User: The target is the sulfurtransferase TusA from Alphaproteobacteria: MWTKCNIAASSSDMEHDDTLDAVGLLCPLPVLKARKRLKSLQTGQVLRMVASDPAAQIDVPHFCTEADHTFLGTDESDENTVYYIQKN

The starting design is a 77-residue minibinder: PMSAFEKTLSPKTRAKIRKIQEKYSADLVKVHKENPNISKRDYRSLWDDGYARMVARIHQKVGISPAKIMDMLLDPQ

Structure prediction before any mutation:
């Protein structure tokens, strides 16, 4: 049917189950919205959040620790950072 | 997009709220820069205090109730 043969070569787009657009939002709003969105996910599911506020790079890891979620990592660009958060 | 309640506010009012948000975001960055070894509990306390002050400041400057402010901040769209 489909020839999806490049999955193993693609490392820039981590597997995820939901997305949240937080571009233009200032802290603490990205983690507040992530907290709400993660309530609707099941344990083991991954939230992909895009944020533009540099403060989120500090705020998100602390949020994950406080809320007992797993911070999987980031993908950075010149203007935005993508955060991957696994619900525990 | 902005919450339905946010859309009822004048551009001047939204700008006041944005400036208050900018201050508290910058304060979080500054605290972490000045205290790179800050404990998890101390960061959480500063975060909670900052959020409460941001809500109180918006209420003070704009007159919107704290409950509506919190709903506005958490409204996904």

Where does it sit?

Advisor: It covers a largely nonpolar stretch of the target, including L26, C27, P28, L29 and L32, and a neighbouring helix carrying I58, D59, H62 and E66. The binder meets these mainly with its second and third helices and the end of its fourth. All structures and binding outcomes here are computed predictions, with no laboratory measurement behind them.

User: What does H32->L in the binder do?

Advisor: It is predicted to strengthen binding greatly. In the second helix, histidine rests against target I58, whereas leucine reaches both I58 and H62. A nonpolar side chain probably suits this patch better, even though binder W47 loses its hydrogen bond to target D59. This mutant becomes the best design so far.

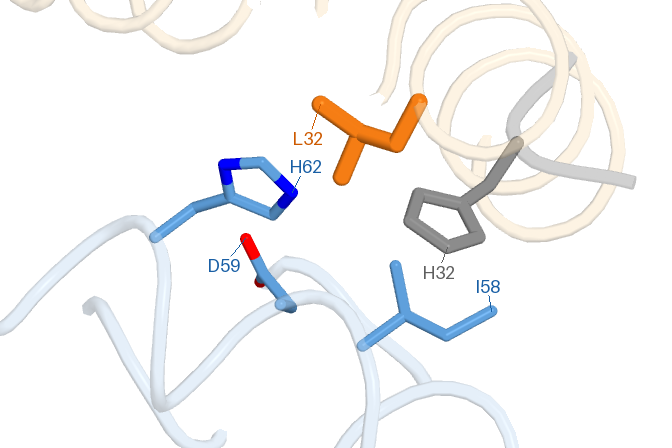
Binder change H32->L, with the old side chain gray, the new one orange, and target I58, D59 and H62 blue. In every panel, a dashed line is a polar contact in that particular model; the text goes by what most predictions agree on, which may be fewer bonds.

User: What about adding R18->L + L28->W?

Advisor: Computed binding goes up. In the second helix, L18 gives up arginine's contacts with target G24 and L26. At binder position 28, leucine lies against target D59, while tryptophan also covers C27 and P28 and hydrogen-bonds to D59. Its broad ring and NH group plausibly explain the gain, though the changes are not tested separately. Both carry forward.

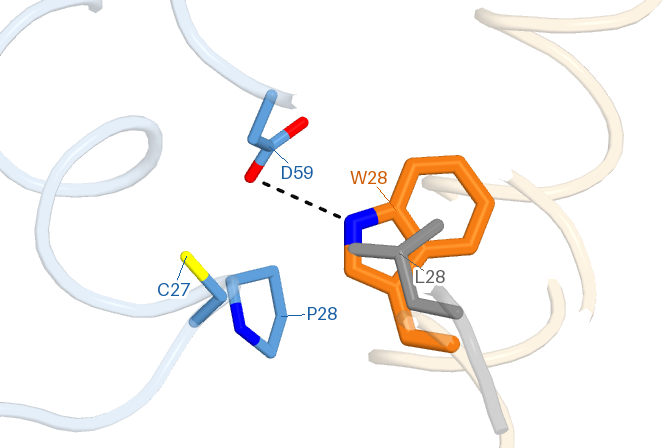
L28->W beside target C27, P28 and D59.

User: And E22->Q + L32->H?

Advisor: This mutant is a much poorer predicted binder than the best design so far. Binder E22 normally touches target L26, and binder L32 meets target I58 and D59. The mutant cannot be placed reliably, so its contacts are unknown. Restoring histidine undoes an earlier gain, but Q22 may contribute too.

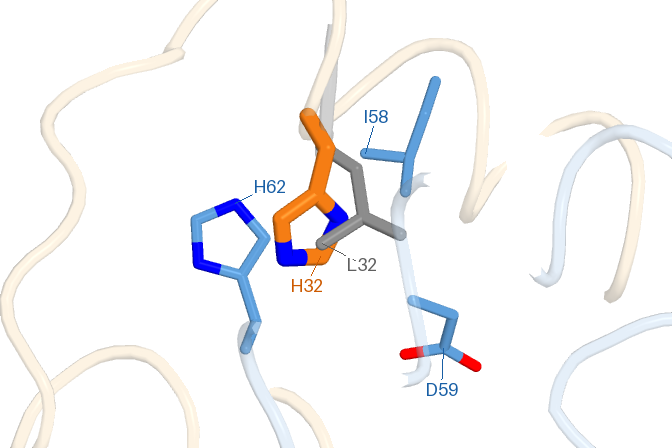
L32->H laid onto the earlier design's pose, with target I58, D59 and H62.

User: How does P36->N + R44->H fare?

Advisor: Computed binding drops sharply. Binder loop position 36 only grazes target H62 with either residue. In the third helix, R44 forms a salt bridge with target E66, which histidine replaces with a hydrogen bond, while losing contact with target R35. The missing charge pair is a likely cost, although removing proline could also loosen the loop.

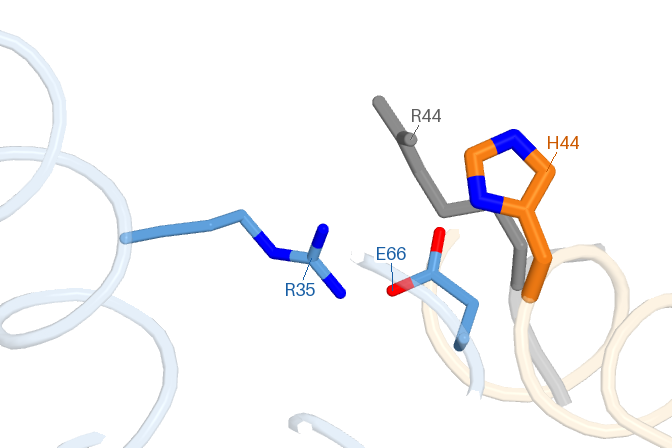
R44->H near target R35 and E66.

User: What happens with S25->M + Y43->I?

Advisor: The pair is predicted to weaken binding severely. Binder S25 hydrogen-bonds to the backbone of target C27, while binder Y43 bonds to target D59 and lies against H62, F63 and E66. No dependable arrangement emerges for the mutant. Both replacements lack a hydroxyl group, so losing those bonds is a reasonable guess at the cause.

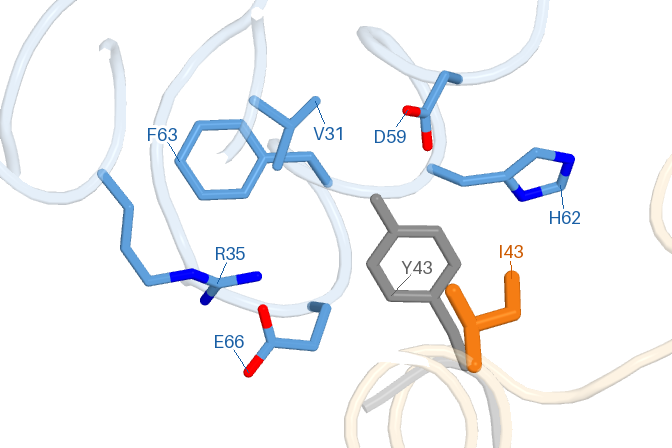
Y43->I laid onto the earlier design's pose, with target residues including D59, H62, F63 and E66.

User: What about L73->H + D75->G?

Advisor: This is a better predicted binder. In the fourth helix, H73 touches target L29 and L32, where leucine reaches only L29. Binder Y51 also picks up target L29. G75 loses aspartate's backbone hydrogen bond to target K33 and hardly meets it. Fuller coverage of the two target leucines may outweigh that loss, but either change could be responsible. Both join the best design so far.

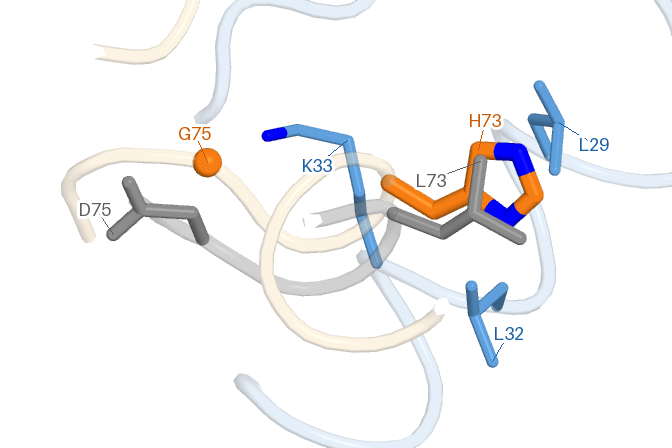
L73->H + D75->G with target L29, L32 and K33.

User: And L32->M + Y51->F?

Advisor: Predicted binding falls steeply. Methionine trades leucine's contacts with target I58 and D59 for H62. In the third helix, F51 keeps tyrosine's contact with target L32 but loses L29, and binder H73 loses target L32. Although both changes look conservative, they seem to disturb the fit at separate patches.

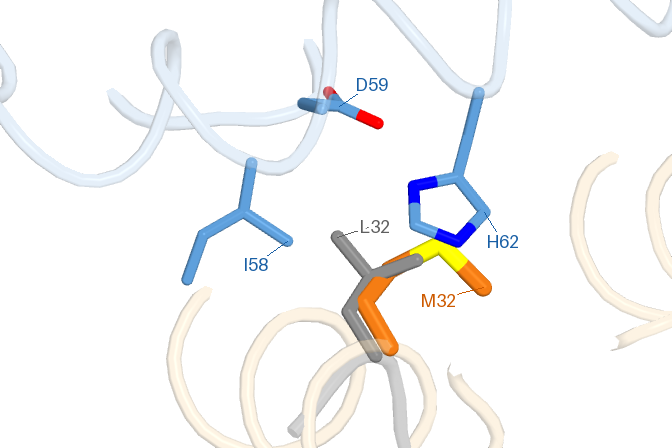
L32->M beside target I58, D59 and H62.

User: What does W28->I + H73->L do?

Advisor: It gives a far poorer predicted binder. Isoleucine still meets target C27 and P28 but loses tryptophan's packing and hydrogen bond with D59. Leucine retains target L29 and lets go of target L32. These losses may add up, though this mutant alone cannot apportion them.

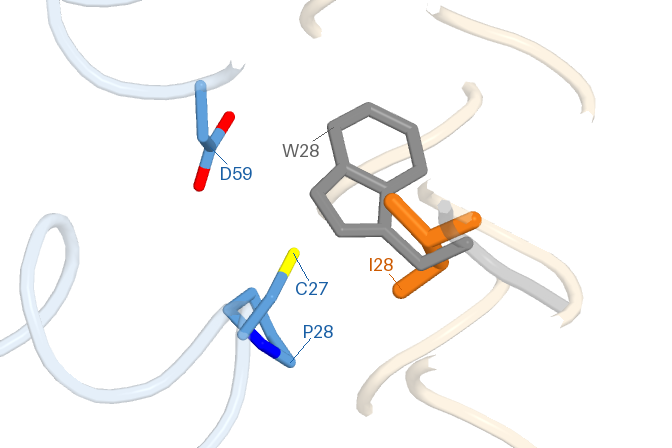
W28->I with target C27, P28 and D59.

User: How about L32->F alone?

Advisor: Computed binding goes down by a wide margin. Leucine sits against target I58 and D59, while phenylalanine merely brushes I58, and nearby binder W28 loses its hydrogen bond to target D59. Being nonpolar is evidently not enough here, and the larger, rigid ring probably has the less suitable shape.

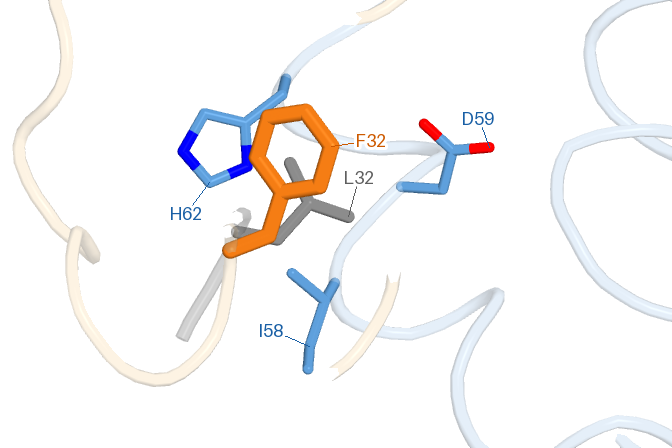
L32->F near target I58, D59 and H62.

User: And W28->T + H73->I?

Advisor: Binding is predicted to weaken greatly. Threonine holds none of tryptophan's contacts with target C27, P28 and D59, presumably because it is too short. Isoleucine keeps target L29 but lacks histidine's contact with target L32. Binder W47 gains a hydrogen bond to target D59, which apparently does not compensate.

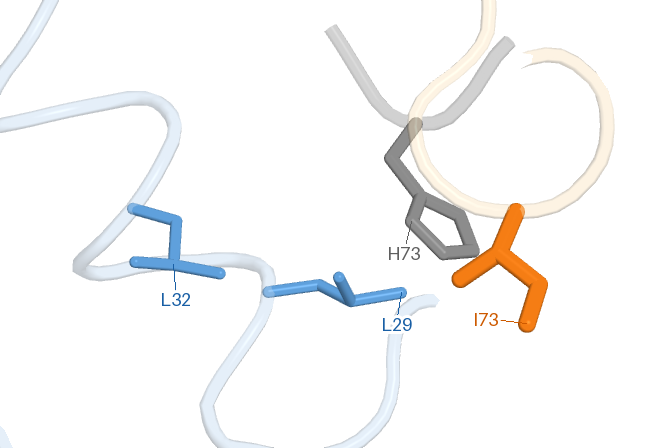
H73->I beside target L29 and L32.

User: What comes of A4->E + W28->I?

Advisor: Computed binding is about unchanged, so the best design so far stays. Binder position 4, in the first helix, has no lasting target contact either way. I28 again keeps target C27 and P28 and loses D59, while binder V29 gains target C27 and binder Y51 gains target P28. That packing may compensate, so tryptophan's hydrogen bond does not look indispensable.

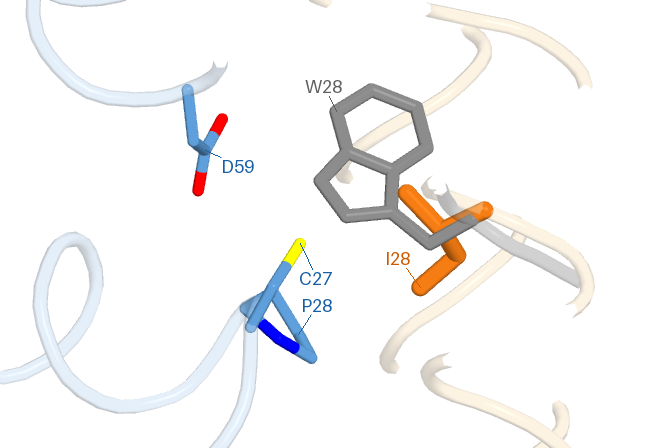
W28->I alongside target C27, P28 and D59.

User: What about W28->N + Y43->V?

Advisor: Predicted binding is much weaker. Of tryptophan's contacts, asparagine retains only a faint touch on target P28. Valine loses tyrosine's hydrogen bond to target D59 and its contact with F63, and scarcely reaches H62 and E66. Shrinking two aromatic side chains probably leaves the middle of the interface underfilled.

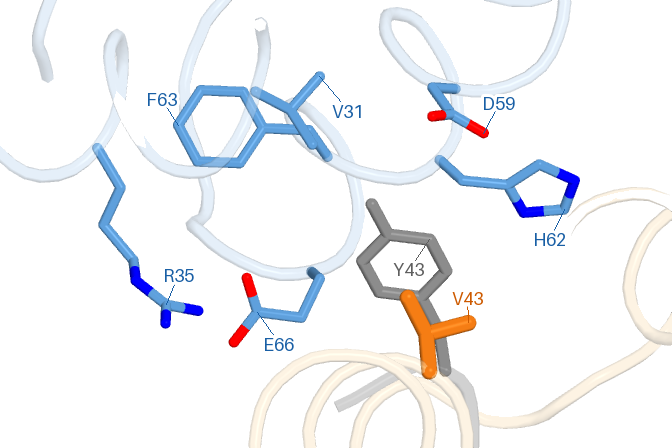
Y43->V with target residues including D59, H62, F63 and E66.

User: How does V29->Y + P36->L do?

Advisor: It is a much poorer predicted binder. Tyrosine keeps valine's contact with target A55 and adds I58, while L36, like proline, stays at the fringe near target H62. Elsewhere, binder K33 loses target I58, and binder H73 and L74 both lose target L32. The added bulk or altered loop may shift how the binder sits.

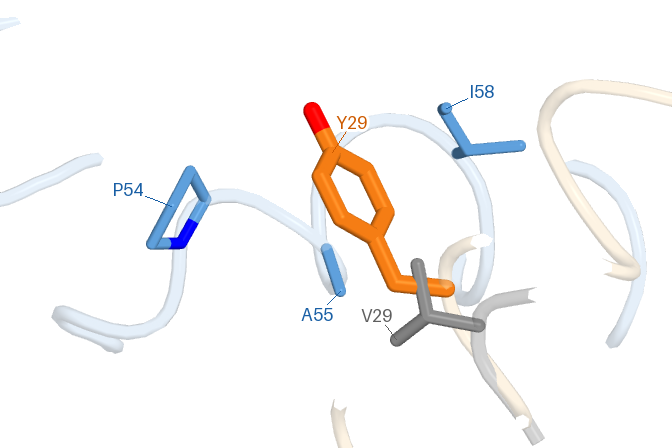
V29->Y beside target P54, A55 and I58.

User: And R44->M + Y51->E?

Advisor: Computed binding goes far down, and the mutant's placement is too uncertain to give contacts. Methionine cannot reproduce the salt bridge from binder R44 to target E66. Glutamate puts a charge where binder Y51 covers target L29 and L32. Either mismatch could account for the drop.

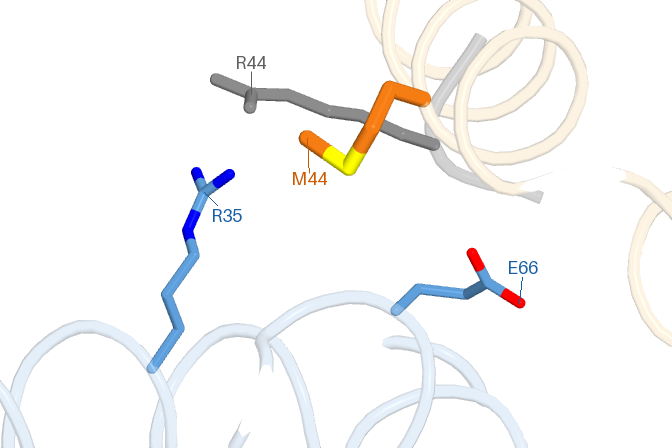
R44->M near target R35 and E66.

User: What does W28->F + H73->A do?

Advisor: It is predicted to weaken binding, though less drastically. Phenylalanine preserves packing with target C27, P28 and D59 but cannot donate tryptophan's hydrogen bond. Alanine only skims target L29 and L32, which histidine covers. The retained aromatic packing may limit the damage.

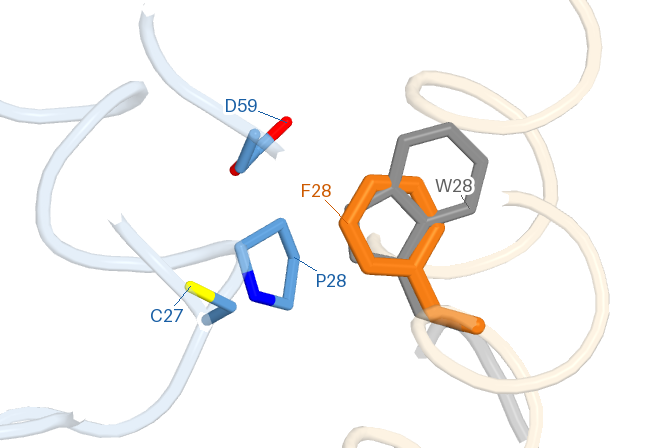
W28->F with target C27, P28 and D59.

User: What about L32->F + Y51->L?

Advisor: Predicted binding declines heavily. Here F32 keeps leucine's contacts with target I58 and D59 and adds H62, but binder V29 loses target A55 and binder I38 loses target H62. L51 holds target L32 without tyrosine's reach to L29. Phenylalanine may displace its neighbours, and its result alone makes it a likely contributor.

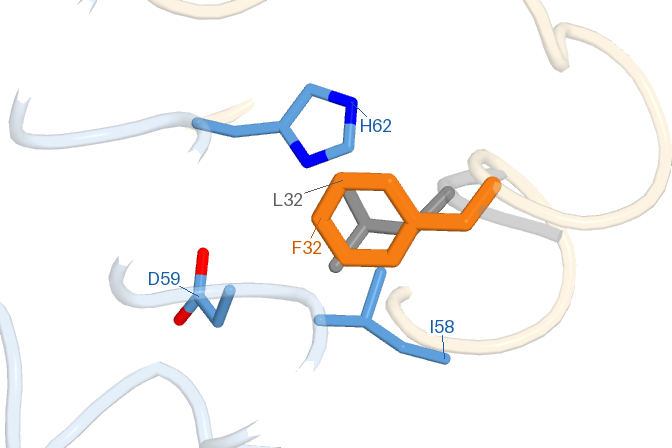
L32->F alongside target I58, D59 and H62.

User: And H73->Y + L74->Y?

Advisor: The mutant is a far poorer predicted binder. Y73 keeps target L29, loses target L32 and gains a backbone hydrogen bond to target K33. Y74 retains leucine's packing against target L32 and K36, exchanging its bond to target K33 for bonds to K36 and K39. These contacts do not readily explain so large a drop.

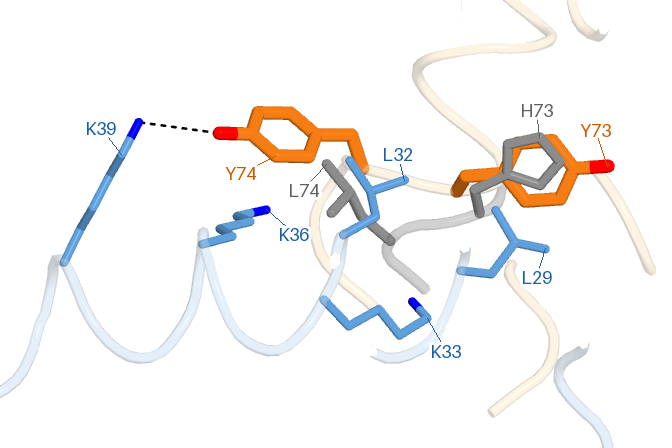
H73->Y + L74->Y with target L29, L32, K33, K36 and K39.

User: How does W47->M + H73->L fare?

Advisor: Computed binding stays roughly level, and neither change is kept. In the third helix, methionine retains tryptophan's contacts with target P28 and L32 but loses V31. L73 again touches only target L29. A new salt bridge between binder D48 and target R35 may offset these losses.

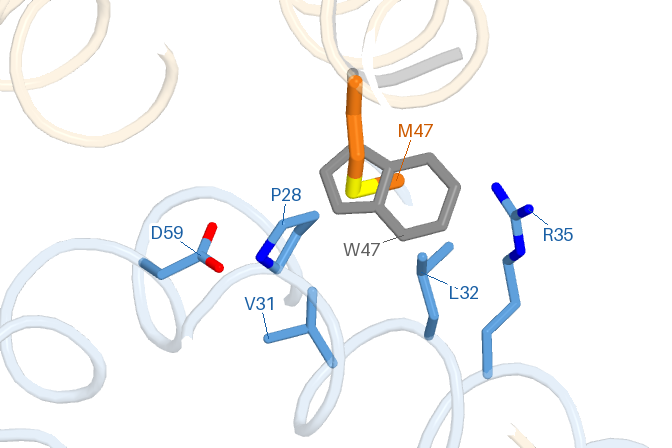
W47->M with target P28, V31, L32, R35 and D59.

User: Which design ranks highest overall?

Advisor: The one carrying R18->L + L28->W + H32->L + L73->H + D75->G. It is a far better predicted binder than the start, with a confidently modelled interface.

Its sequence is: PMSAFEKTLSPKTRAKILKIQEKYSADWVKVLKENPNISKRDYRSLWDDGYARMVARIHQKVGISPAKIMDMHLGPQ

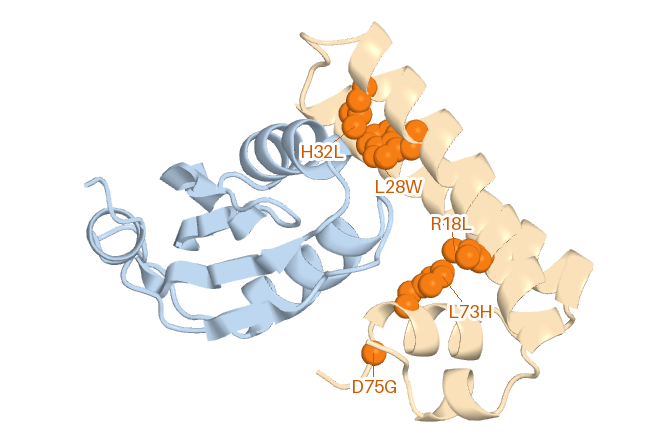
The whole final complex, with the target pale blue, the binder pale orange, and side chains that differ from the start as orange spheres.

User: What does this target want from a binder?

Advisor: The predictions favor closely fitted nonpolar packing, supported by polar groups facing the target's acidic residues. The clearest preference, supported by single changes, is for leucine over histidine or phenylalanine at binder position 32, against target I58 and D59.

The other preferences are inferred from paired changes. In the binder's second helix, they are S25 for bonding to the backbone of target C27, and a substantial hydrophobic side chain at 28 over target C27 and P28. Tryptophan there also bonds to target D59, although isoleucine is tolerated in one pairing.

In the third helix, the predictions favor Y43, with its hydroxyl toward target D59 and its ring against H62 and F63, and positively charged R44 opposite target E66. Binder W47, Y51, H73 and L74 cover the target's nonpolar patch around P28, L29 and L32, with methionine at 47 and leucine at 73 tolerated together.

They argue against small polar residues at binder position 28, shrinking 43, removing the charge at 44, putting a charge at 51, or placing tyrosines at both 73 and 74. Extra contacts from a larger side chain are not enough to improve predicted binding, so the rest of the interface needs checking after every change.